User: An arginine in a loop stands out beside a mostly helical site on the alphaproteobacterial UPF0235 protein C0606_10300. What suits a nanobody here?

Target: MPFDDAVTIAADHMLVRVRLTPKANRDDIDGVQEGADGMSSVTARVRAVPEKGAANAALQKMLAKTLRVGKTDVTVVSGTTARLKVVRIDGDGPALAVALKARVEDT

Starting nanobody: EVQLVESGGGLVQPGGSLTLSCAASGFTFSKHISAWYRQAPGKKRELVAGILTSGSALYMDSVKGRFTISRDNAKNSVYLQMNSLRAEDTAVYYCATVKSGDLYAPALFGPGALWGQGTLVTVSS

A model of the two together, with the target as the first chain:
């Protein structure tokens, strides 16, 4: 249920709410966390600094690699300067959601 | 050898219920991600629900609140409980599975997945 609340699934894309920690000691997708507002987010970390889009680019690359889609298929569509972001991932939304849920929950 | 066998399909009236079963043999089902797909006449095969090795499930919006996917690793089986059935649910339903370690989005639809032969569900007055 927490993961299901962090994503919106369409036939041709998925939207994922992501809380990103930049300047971390590794790039990783950590899990799902419910925020104080009751909304769930996938938690992720990247080594990249939060400047000049570097953290967003690292997040996009990491998600593209994890889901085996092209880097241009992953776009930060909201929160480009905030830790809390919405990321659009183009492709078969249902398949993307199952794959991301498995990565987040089965590790 | 290795196979998945679906059962439980049939003819049912709108608003009715059915339980589909998928029995696996020849491998350790508990280490697999499993899903139910369906294909209506003239349409592409679509995901209905998926279930992780942990039993955690994901549902497409069209069936959320009406369908429940579950697994029983002791019986080497995956189930789909279908309630409040509609004419639009008429399809051949397929059980599909892939090893958890081999999972990525293309693998759910690619040659690495193991598929059953399907079971027909008809929802009609």
């Amino acid at each position: 249920m927490p993961f299901d609340d962090a994503v919106t699934i369409a036939a041709d894309h998925m939207l994922v709410r992501v809380r990103l920690t930049p300047k971390a000691n590794r790039d990783d997708i950590d899990g799902v966390q419910e925020g104080a507002d009751g909304m769930s987010s996938v938690t992720a970390r990247v080594r990249a600094v939060p400047e000049k889009g570097a953290a967003n680019a690292a997040l996009q690359k990491m998600l593209a690699k994890t889901l085996r889609v092209g880097k241009t298929d992953v776009t930060v569509v909201s929160g480009t300067t905030a830790r809390l972001k919405v990321v659009r991932i183009d492709g078969d939304g249902p398949a993307l959601a199952v794959a991301l849920k498995a990565r987040v929950e089965d590790t | 050898e290795v196979q998945l066998v679906e059962s439980g399909g049939g003819l049912v009236q709108p608003g009715g219920s059915l339980t589909l079963s998928c029995a696996a043999s020849g491998f350790t089902f508990s280490k697999h991600i499993s899903a139910w797909y369906r294909q209506a006449p003239g349409k592409k095969r679509e995901l209905v629900a998926g279930i992780l090795t942990s039993g955690s499930a994901l549902y497409m919006d069209s069936v959320k609140g009406r369908f429940t996917i579950s697994r029983d690793n002791a019986k080497n089986s995956v189930y789909l409980q279908m309630n409040s059935l509609r004419a639009e649910d008429t399809a051949v339903y397929y059980c599909a599975t892939v090893k958890s370690g081999d999972l990525y989005a293309p693998a759910l639809f690619g040659p690495g997945a193991l598929w059953g032969q399907g079971t027909l569900v008809t929802v009609s007055s």

Reply: Every structure and outcome here is a computed prediction, untested by experiment. Each candidate is compared with the parent, the best design so far. Numbering is sequential rather than by antibody convention, and residues are the nanobody's unless marked as the target's.

User: What about isoleucine 33 to histidine in CDR1 and leucine 52 to arginine in CDR2?

Reply: Predicted affinity falls sharply. Ile33 grazes a target helix, while Leu52 rests against its Lys101, Ala102, Glu105 and Asp106. No reliable pose emerges, perhaps because arginine is too long there.

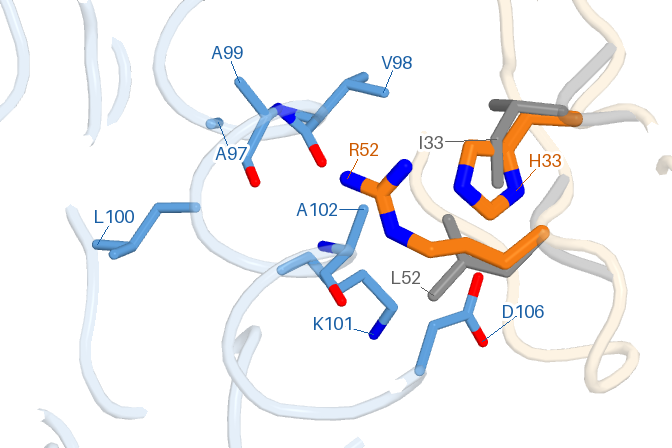
Leucine 52 to arginine and isoleucine 33 to histidine on the parent's pose, old side chains gray and new orange, with target Val98, Lys101 and Ala102 in blue. Only one of the repeated predictions is pictured each time, with dashes for its possible hydrogen bonds; the text follows the consensus of the predictions, so the two can differ.

User: And tyrosine 104 to arginine with alanine 105 to serine, in CDR3?

Reply: The pair is predicted to weaken binding. Tyr104 meets target Arg68 and Ala105 meets target Leu96. The new pose is uncertain, but the two arginines may repel.

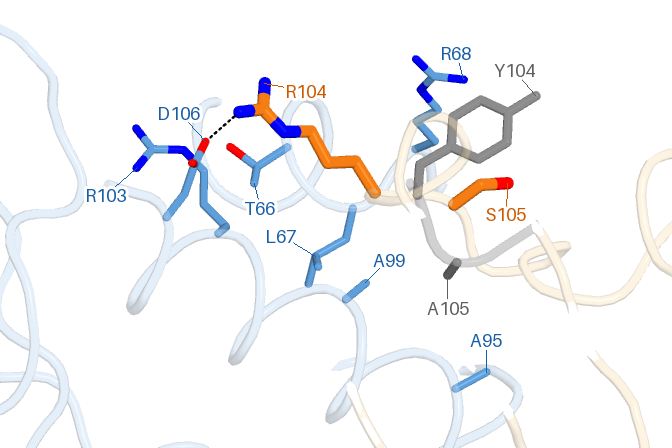
Tyrosine 104 to arginine and alanine 105 to serine near target Leu67 and Arg68.

User: Isoleucine 33 to leucine, leucine 52 to methionine and leucine 58 to tyrosine?

Reply: These are predicted to be strongly deleterious. CDR2's Leu58 lies against target Ala97, Val98 and Lys101, on the helix Leu52 also touches. Docking becomes unreliable, suggesting shape matters beyond hydrophobicity.

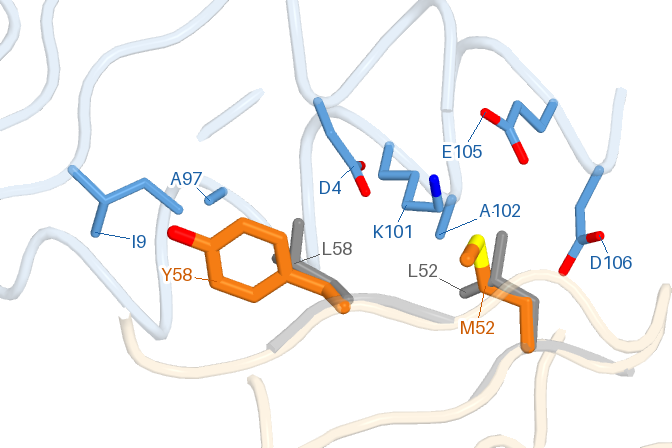
Leucine 58 to tyrosine and leucine 52 to methionine, overlaid near target Ala97 and Lys101.

User: Leucine 52 to phenylalanine with serine 56 to glutamine?

Reply: Modelled binding weakens greatly. CDR2's Ser56 hydrogen-bonds to target Glu105, which Leu52 also contacts. Two larger side chains may crowd this spot, and no convincing pose remains.

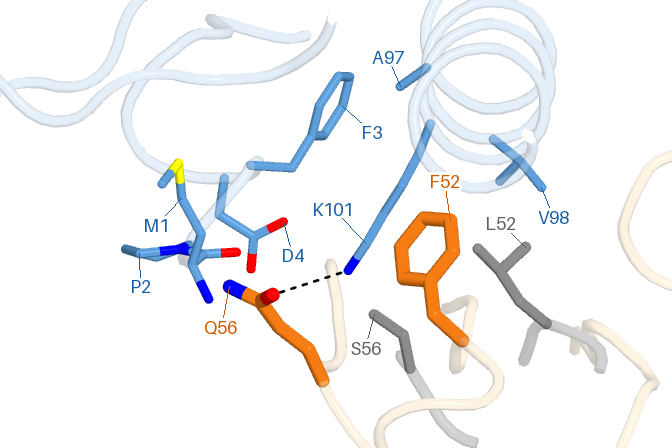
Leucine 52 to phenylalanine and serine 56 to glutamine near target Asp4 and Lys101.

User: How about threonine 53 to isoleucine, alanine 57 to tyrosine, leucine 58 to isoleucine and phenylalanine 109 to threonine?

Reply: Predicted affinity drops steeply, leaving no dependable pose. Isoleucine cannot reproduce Thr53's side-chain hydrogen bond to target Asp106. Also at stake are Ala57's backbone bond to target Lys101, Leu58's packing and Phe109's contact with target Asp92.

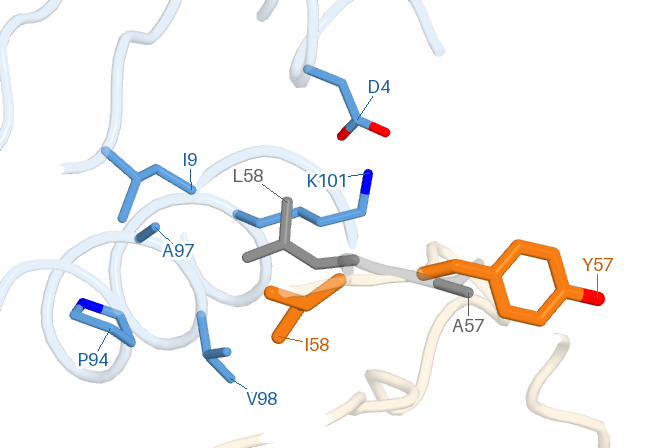
Leucine 58 to isoleucine and alanine 57 to tyrosine, overlaid near target Val98 and Lys101.

User: Serine 54 to arginine in CDR2 and alanine 107 to arginine in CDR3?

Reply: Predicted affinity rises, and this becomes the parent. Ser54 only brushes target Asp106; Arg54 brushes target Glu105 too. Unlike Ala107, Arg107 lightly touches target Asp92 and Ala95. Both arginines approach acids, so charge attraction plausibly helps.

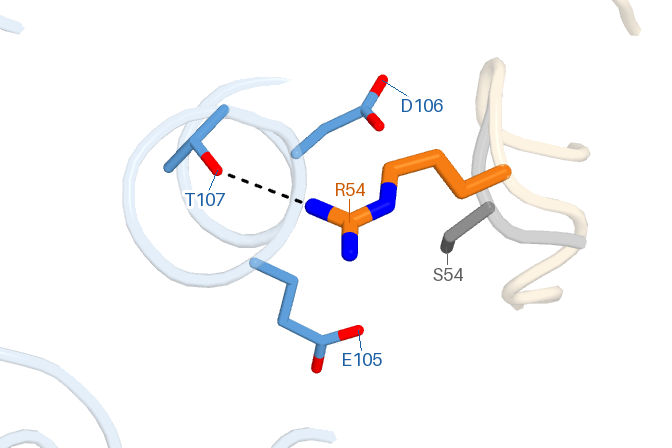
Serine 54 to arginine near target Glu105 and Asp106.

User: Threonine 53 to asparagine with leucine 108 to alanine?

Reply: This is predicted to weaken binding severely. Thr53 hydrogen-bonds to target Asp106, and CDR3's Leu108 covers target Ala95 and Val98. Losing that nonpolar cover may explain the unsettled pose.

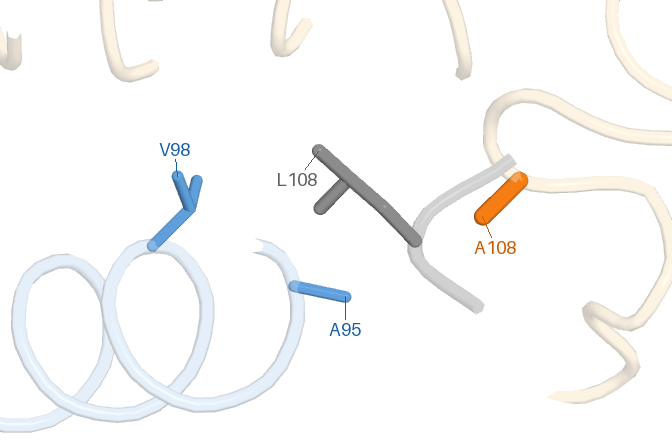
Leucine 108 to alanine, overlaid near target Ala95 and Val98.

User: Isoleucine 33 to valine, serine 56 to tyrosine and alanine 57 to aspartate?

Reply: A large affinity loss is predicted, with no clear pose. Ile33's contact is light, but Ser56 hydrogen-bonds to target Lys101 and Glu105, and Ala57 makes a backbone bond to that lysine. Tyrosine may not fit this network.

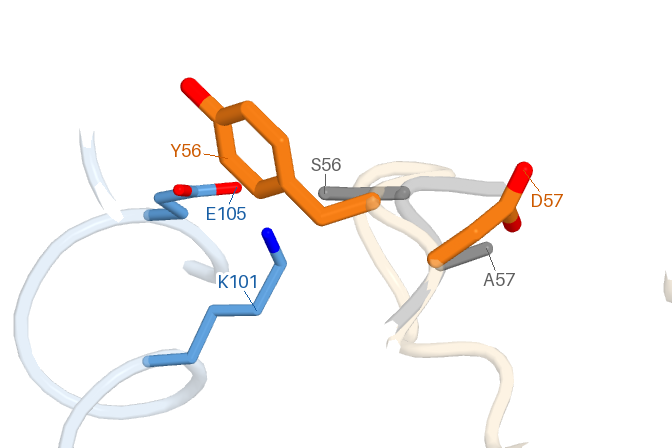
Serine 56 to tyrosine and alanine 57 to aspartate, overlaid near target Lys101 and Glu105.

User: What of leucine 103 to tryptophan and alanine 105 to isoleucine?

Reply: They are predicted to be highly deleterious. Leu103 sits against target Ala99, and Ala105 against target Leu67. Added bulk may keep CDR3 from seating, though the new pose is uncertain.

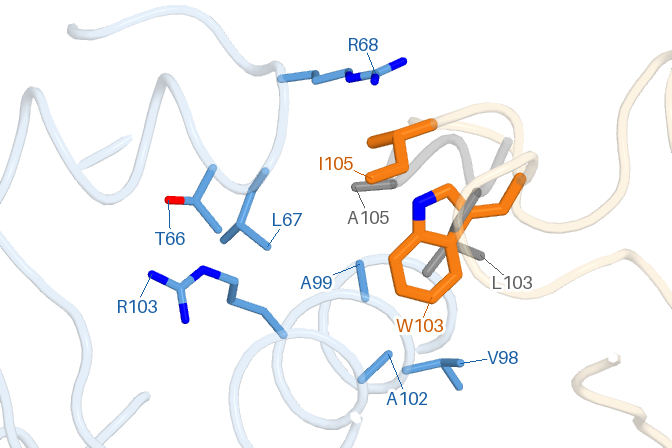
Leucine 103 to tryptophan and alanine 105 to isoleucine near target Leu67 and Ala99.

User: Lysine 31 to asparagine, leucine 52 to threonine and threonine 53 to asparagine?

Reply: Together they are predicted to strengthen binding, and all carry forward. Thr52 keeps most of leucine's packing and adds a hydrogen bond to target Glu105, a natural partner for a hydroxyl. Asn53 still bonds to target Asp106, so asparagine is tolerated in this setting. Position 31 in CDR1 makes no lasting contact either way.

The pose also shifts. Ile33 settles against target Val98, framework Tyr37 hydrogen-bonds to target Asp92, and framework Leu47 reaches target Ala95. Target Lys101 loses its Ser56 bond and Leu58 packing, and Leu103 leaves target Ala99. No single change can take the credit.

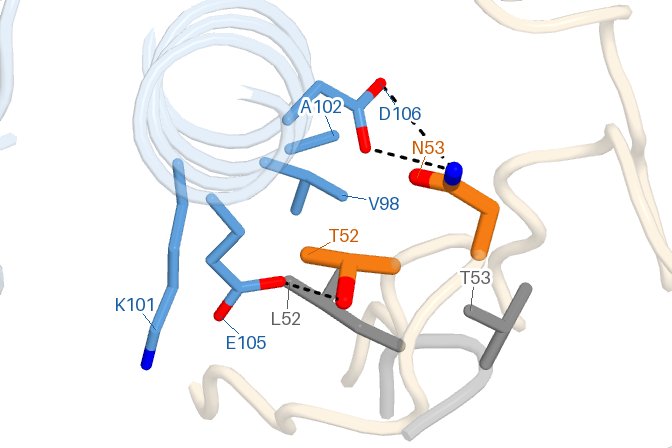
Leucine 52 to threonine and threonine 53 to asparagine near target Glu105 and Asp106.

User: Serine 56 to threonine, valine 98 to isoleucine and phenylalanine 109 to leucine?

Reply: Computed affinity falls a long way. Ser56 bonds to target Glu105; in CDR3, Val98 skims target Arg68 and Phe109 rests on target Ala95. These contacts don't explain why such conservative changes leave no reliable pose.

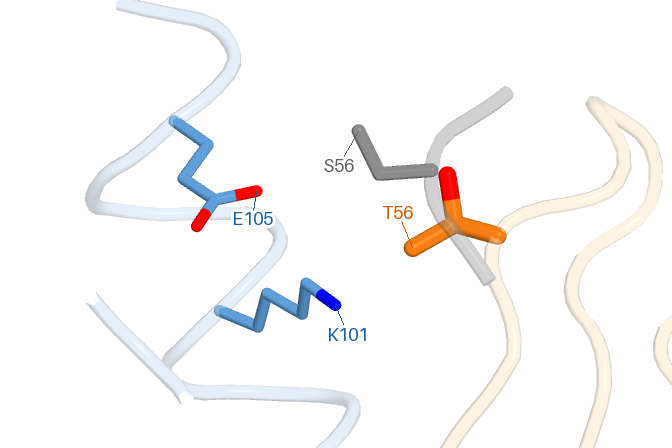
Serine 56 to threonine near target Lys101 and Glu105.

User: Threonine 52 to asparagine, serine 56 to arginine and leucine 108 to methionine?

Reply: Much weaker binding is predicted, without a settled pose. Both hydroxyls bonding to target Glu105 disappear. Methionine may also fit less snugly where Leu108 now nestles, among target Leu67, Arg68, Leu96 and Ala99.

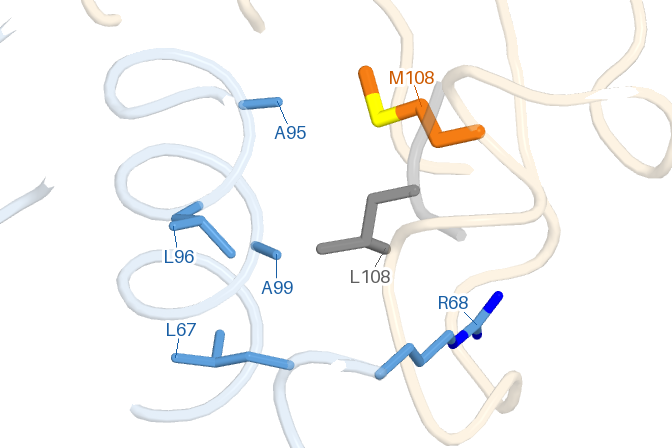
Leucine 108 to methionine, overlaid near target Leu67 and Leu96.

User: Threonine 52 to serine, arginine 107 to phenylalanine and phenylalanine 109 to methionine?

Reply: Predicted affinity plunges, and docking becomes doubtful. Arg107 has no stable contact in this parent. Losing Thr52's methyl beside the target helix, or Phe109's ring on target Ala95, may cost packing.

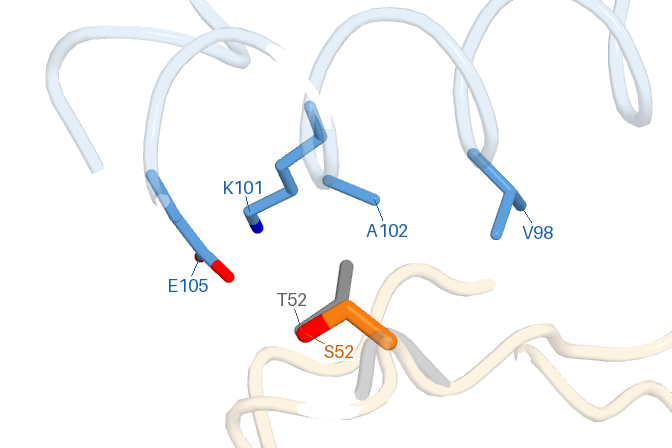
Threonine 52 to serine, overlaid near target Ala102 and Glu105.

User: And phenylalanine 29 to leucine, histidine 32 to tyrosine, leucine 103 to valine and tyrosine 104 to serine?

Reply: The set is predicted to be beneficial and becomes the parent. Where Leu103 only grazes target Arg68, Val103 makes a backbone hydrogen bond to it. Ser104 brushes that arginine, whereas Tyr104 has no lasting contact. Smaller side chains may let the backbone approach, though the CDR1 changes, without steady contacts before or after, could help indirectly.

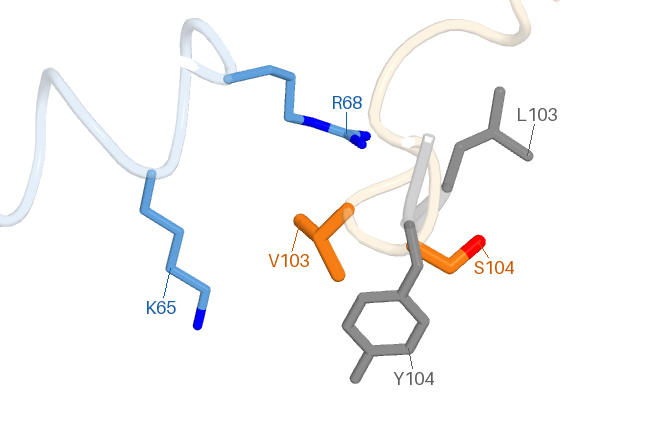
Leucine 103 to valine and tyrosine 104 to serine near target Lys65 and Arg68.

User: Isoleucine 51 to valine, serine 56 to alanine, leucine 58 to arginine and leucine 108 to isoleucine?

Reply: Binding is predicted to weaken drastically, with no trustworthy pose. Ile51 only skims target Val98, but alanine cannot keep Ser56's bond to target Glu105. Arginine brings charge where Leu58 covers target Ile9, Ala97 and Val98, and isoleucine's branching may disturb Leu108's fit.

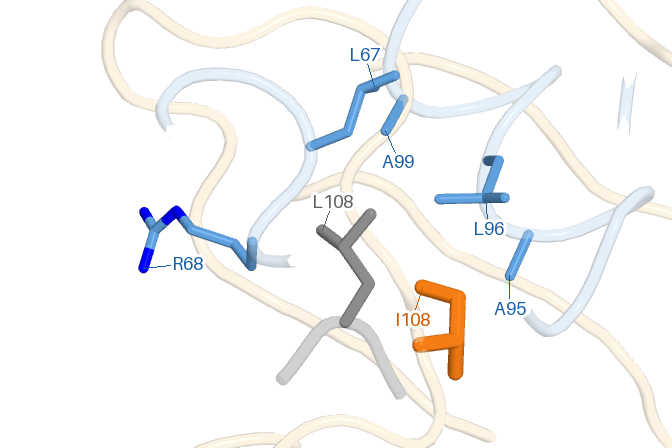
Leucine 108 to isoleucine, overlaid near target Leu67 and Leu96.

User: Threonine 52 to tryptophan, serine 100 to histidine and alanine 105 to aspartate?

Reply: This candidate is predicted to be very deleterious. The parent residues hydrogen-bond to target Glu105, Asp106 and Arg68 respectively, the last through backbone. The pose is unresolved; tryptophan probably overfills threonine's space.

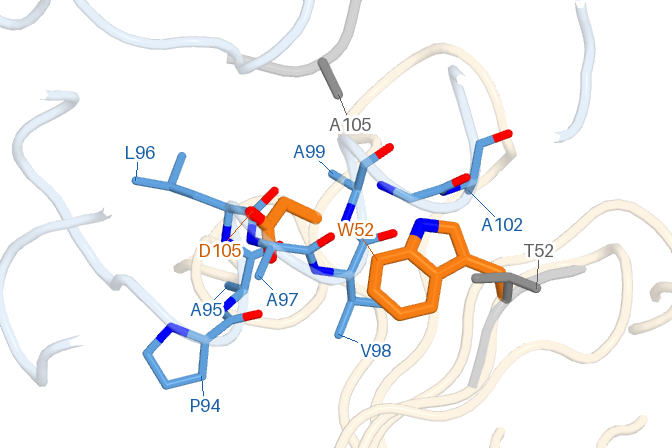
Threonine 52 to tryptophan and alanine 105 to aspartate, overlaid near target Val98 and Ala102.

User: Glycine 50 to tyrosine with arginine 107 to tyrosine?

Reply: Expected affinity falls heavily. CDR2's Gly50 lightly touches target Val98, as Arg107 does target Arg68. No firm pose appears, possibly because position 50 lacks room for a ring.

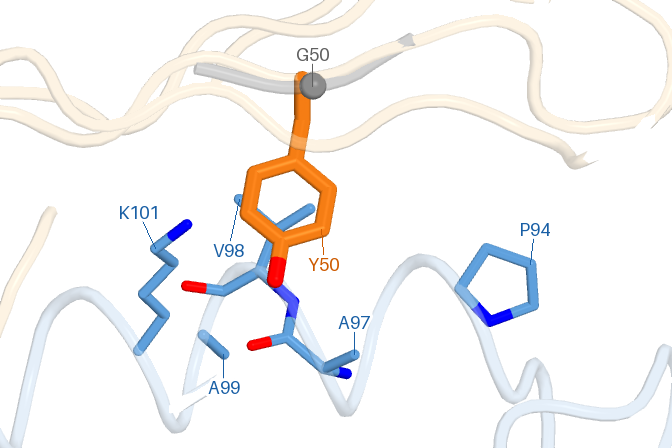
Glycine 50 to tyrosine, overlaid near target Val98.

User: Threonine 52 to serine, asparagine 53 to serine and valine 103 to tyrosine?

Reply: These are predicted to weaken binding greatly, leaving the pose uncertain. The serines may lose Thr52's packing and Asn53's reach to target Asp106, while tyrosine may displace the backbone bonded to target Arg68.

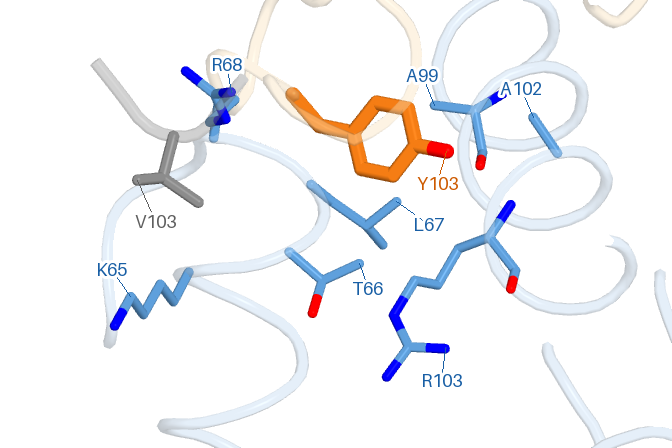
Valine 103 to tyrosine, overlaid near target Leu67 and Arg68.

User: Which design comes out best?

Reply: The candidate introducing Leu29, Tyr32, Val103 and Ser104, which inherits Asn31, Thr52, Asn53, Arg54 and Arg107. Its predicted affinity is far above the starting design's, with moderate confidence in the interface.

Sequence: EVQLVESGGGLVQPGGSLTLSCAASGFTLSNYISAWYRQAPGKKRELVAGITNRGSALYMDSVKGRFTISRDNAKNSVYLQMNSLRAEDTAVYYCATVKSGDVSAPRLFGPGALWGQGTLVTVSS

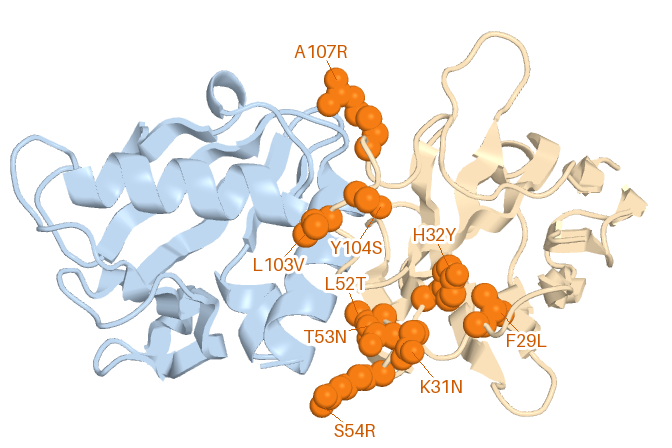
The whole complex, target pale blue and nanobody pale orange, with side chains that differ from the start as orange spheres.

User: So what does this target want?

Reply: The predictions favor compact hydrogen-bonding side chains facing its acids: Thr52 and Ser56 at target Glu105, and Asn53 and Ser100 at target Asp106, where Arg54 adds a salt bridge. Tyr37 bonds to target Asp92. Backbone bonds link Ala57 to target Lys101, and Asp102, Val103 and Ala105 to target Arg68.

They also favor nonpolar cover from Ile33, Leu47, Leu58, Met60 and Phe109 along target Pro94 to Ala99, with Leu108 against target Leu67 and Leu96.

They disfavor bulk at 50, 56, 103 and 105, and replacing Thr52, Leu58, Leu108 or Phe109, even conservatively. Because the changes come in groups, each of these cautions remains an inference.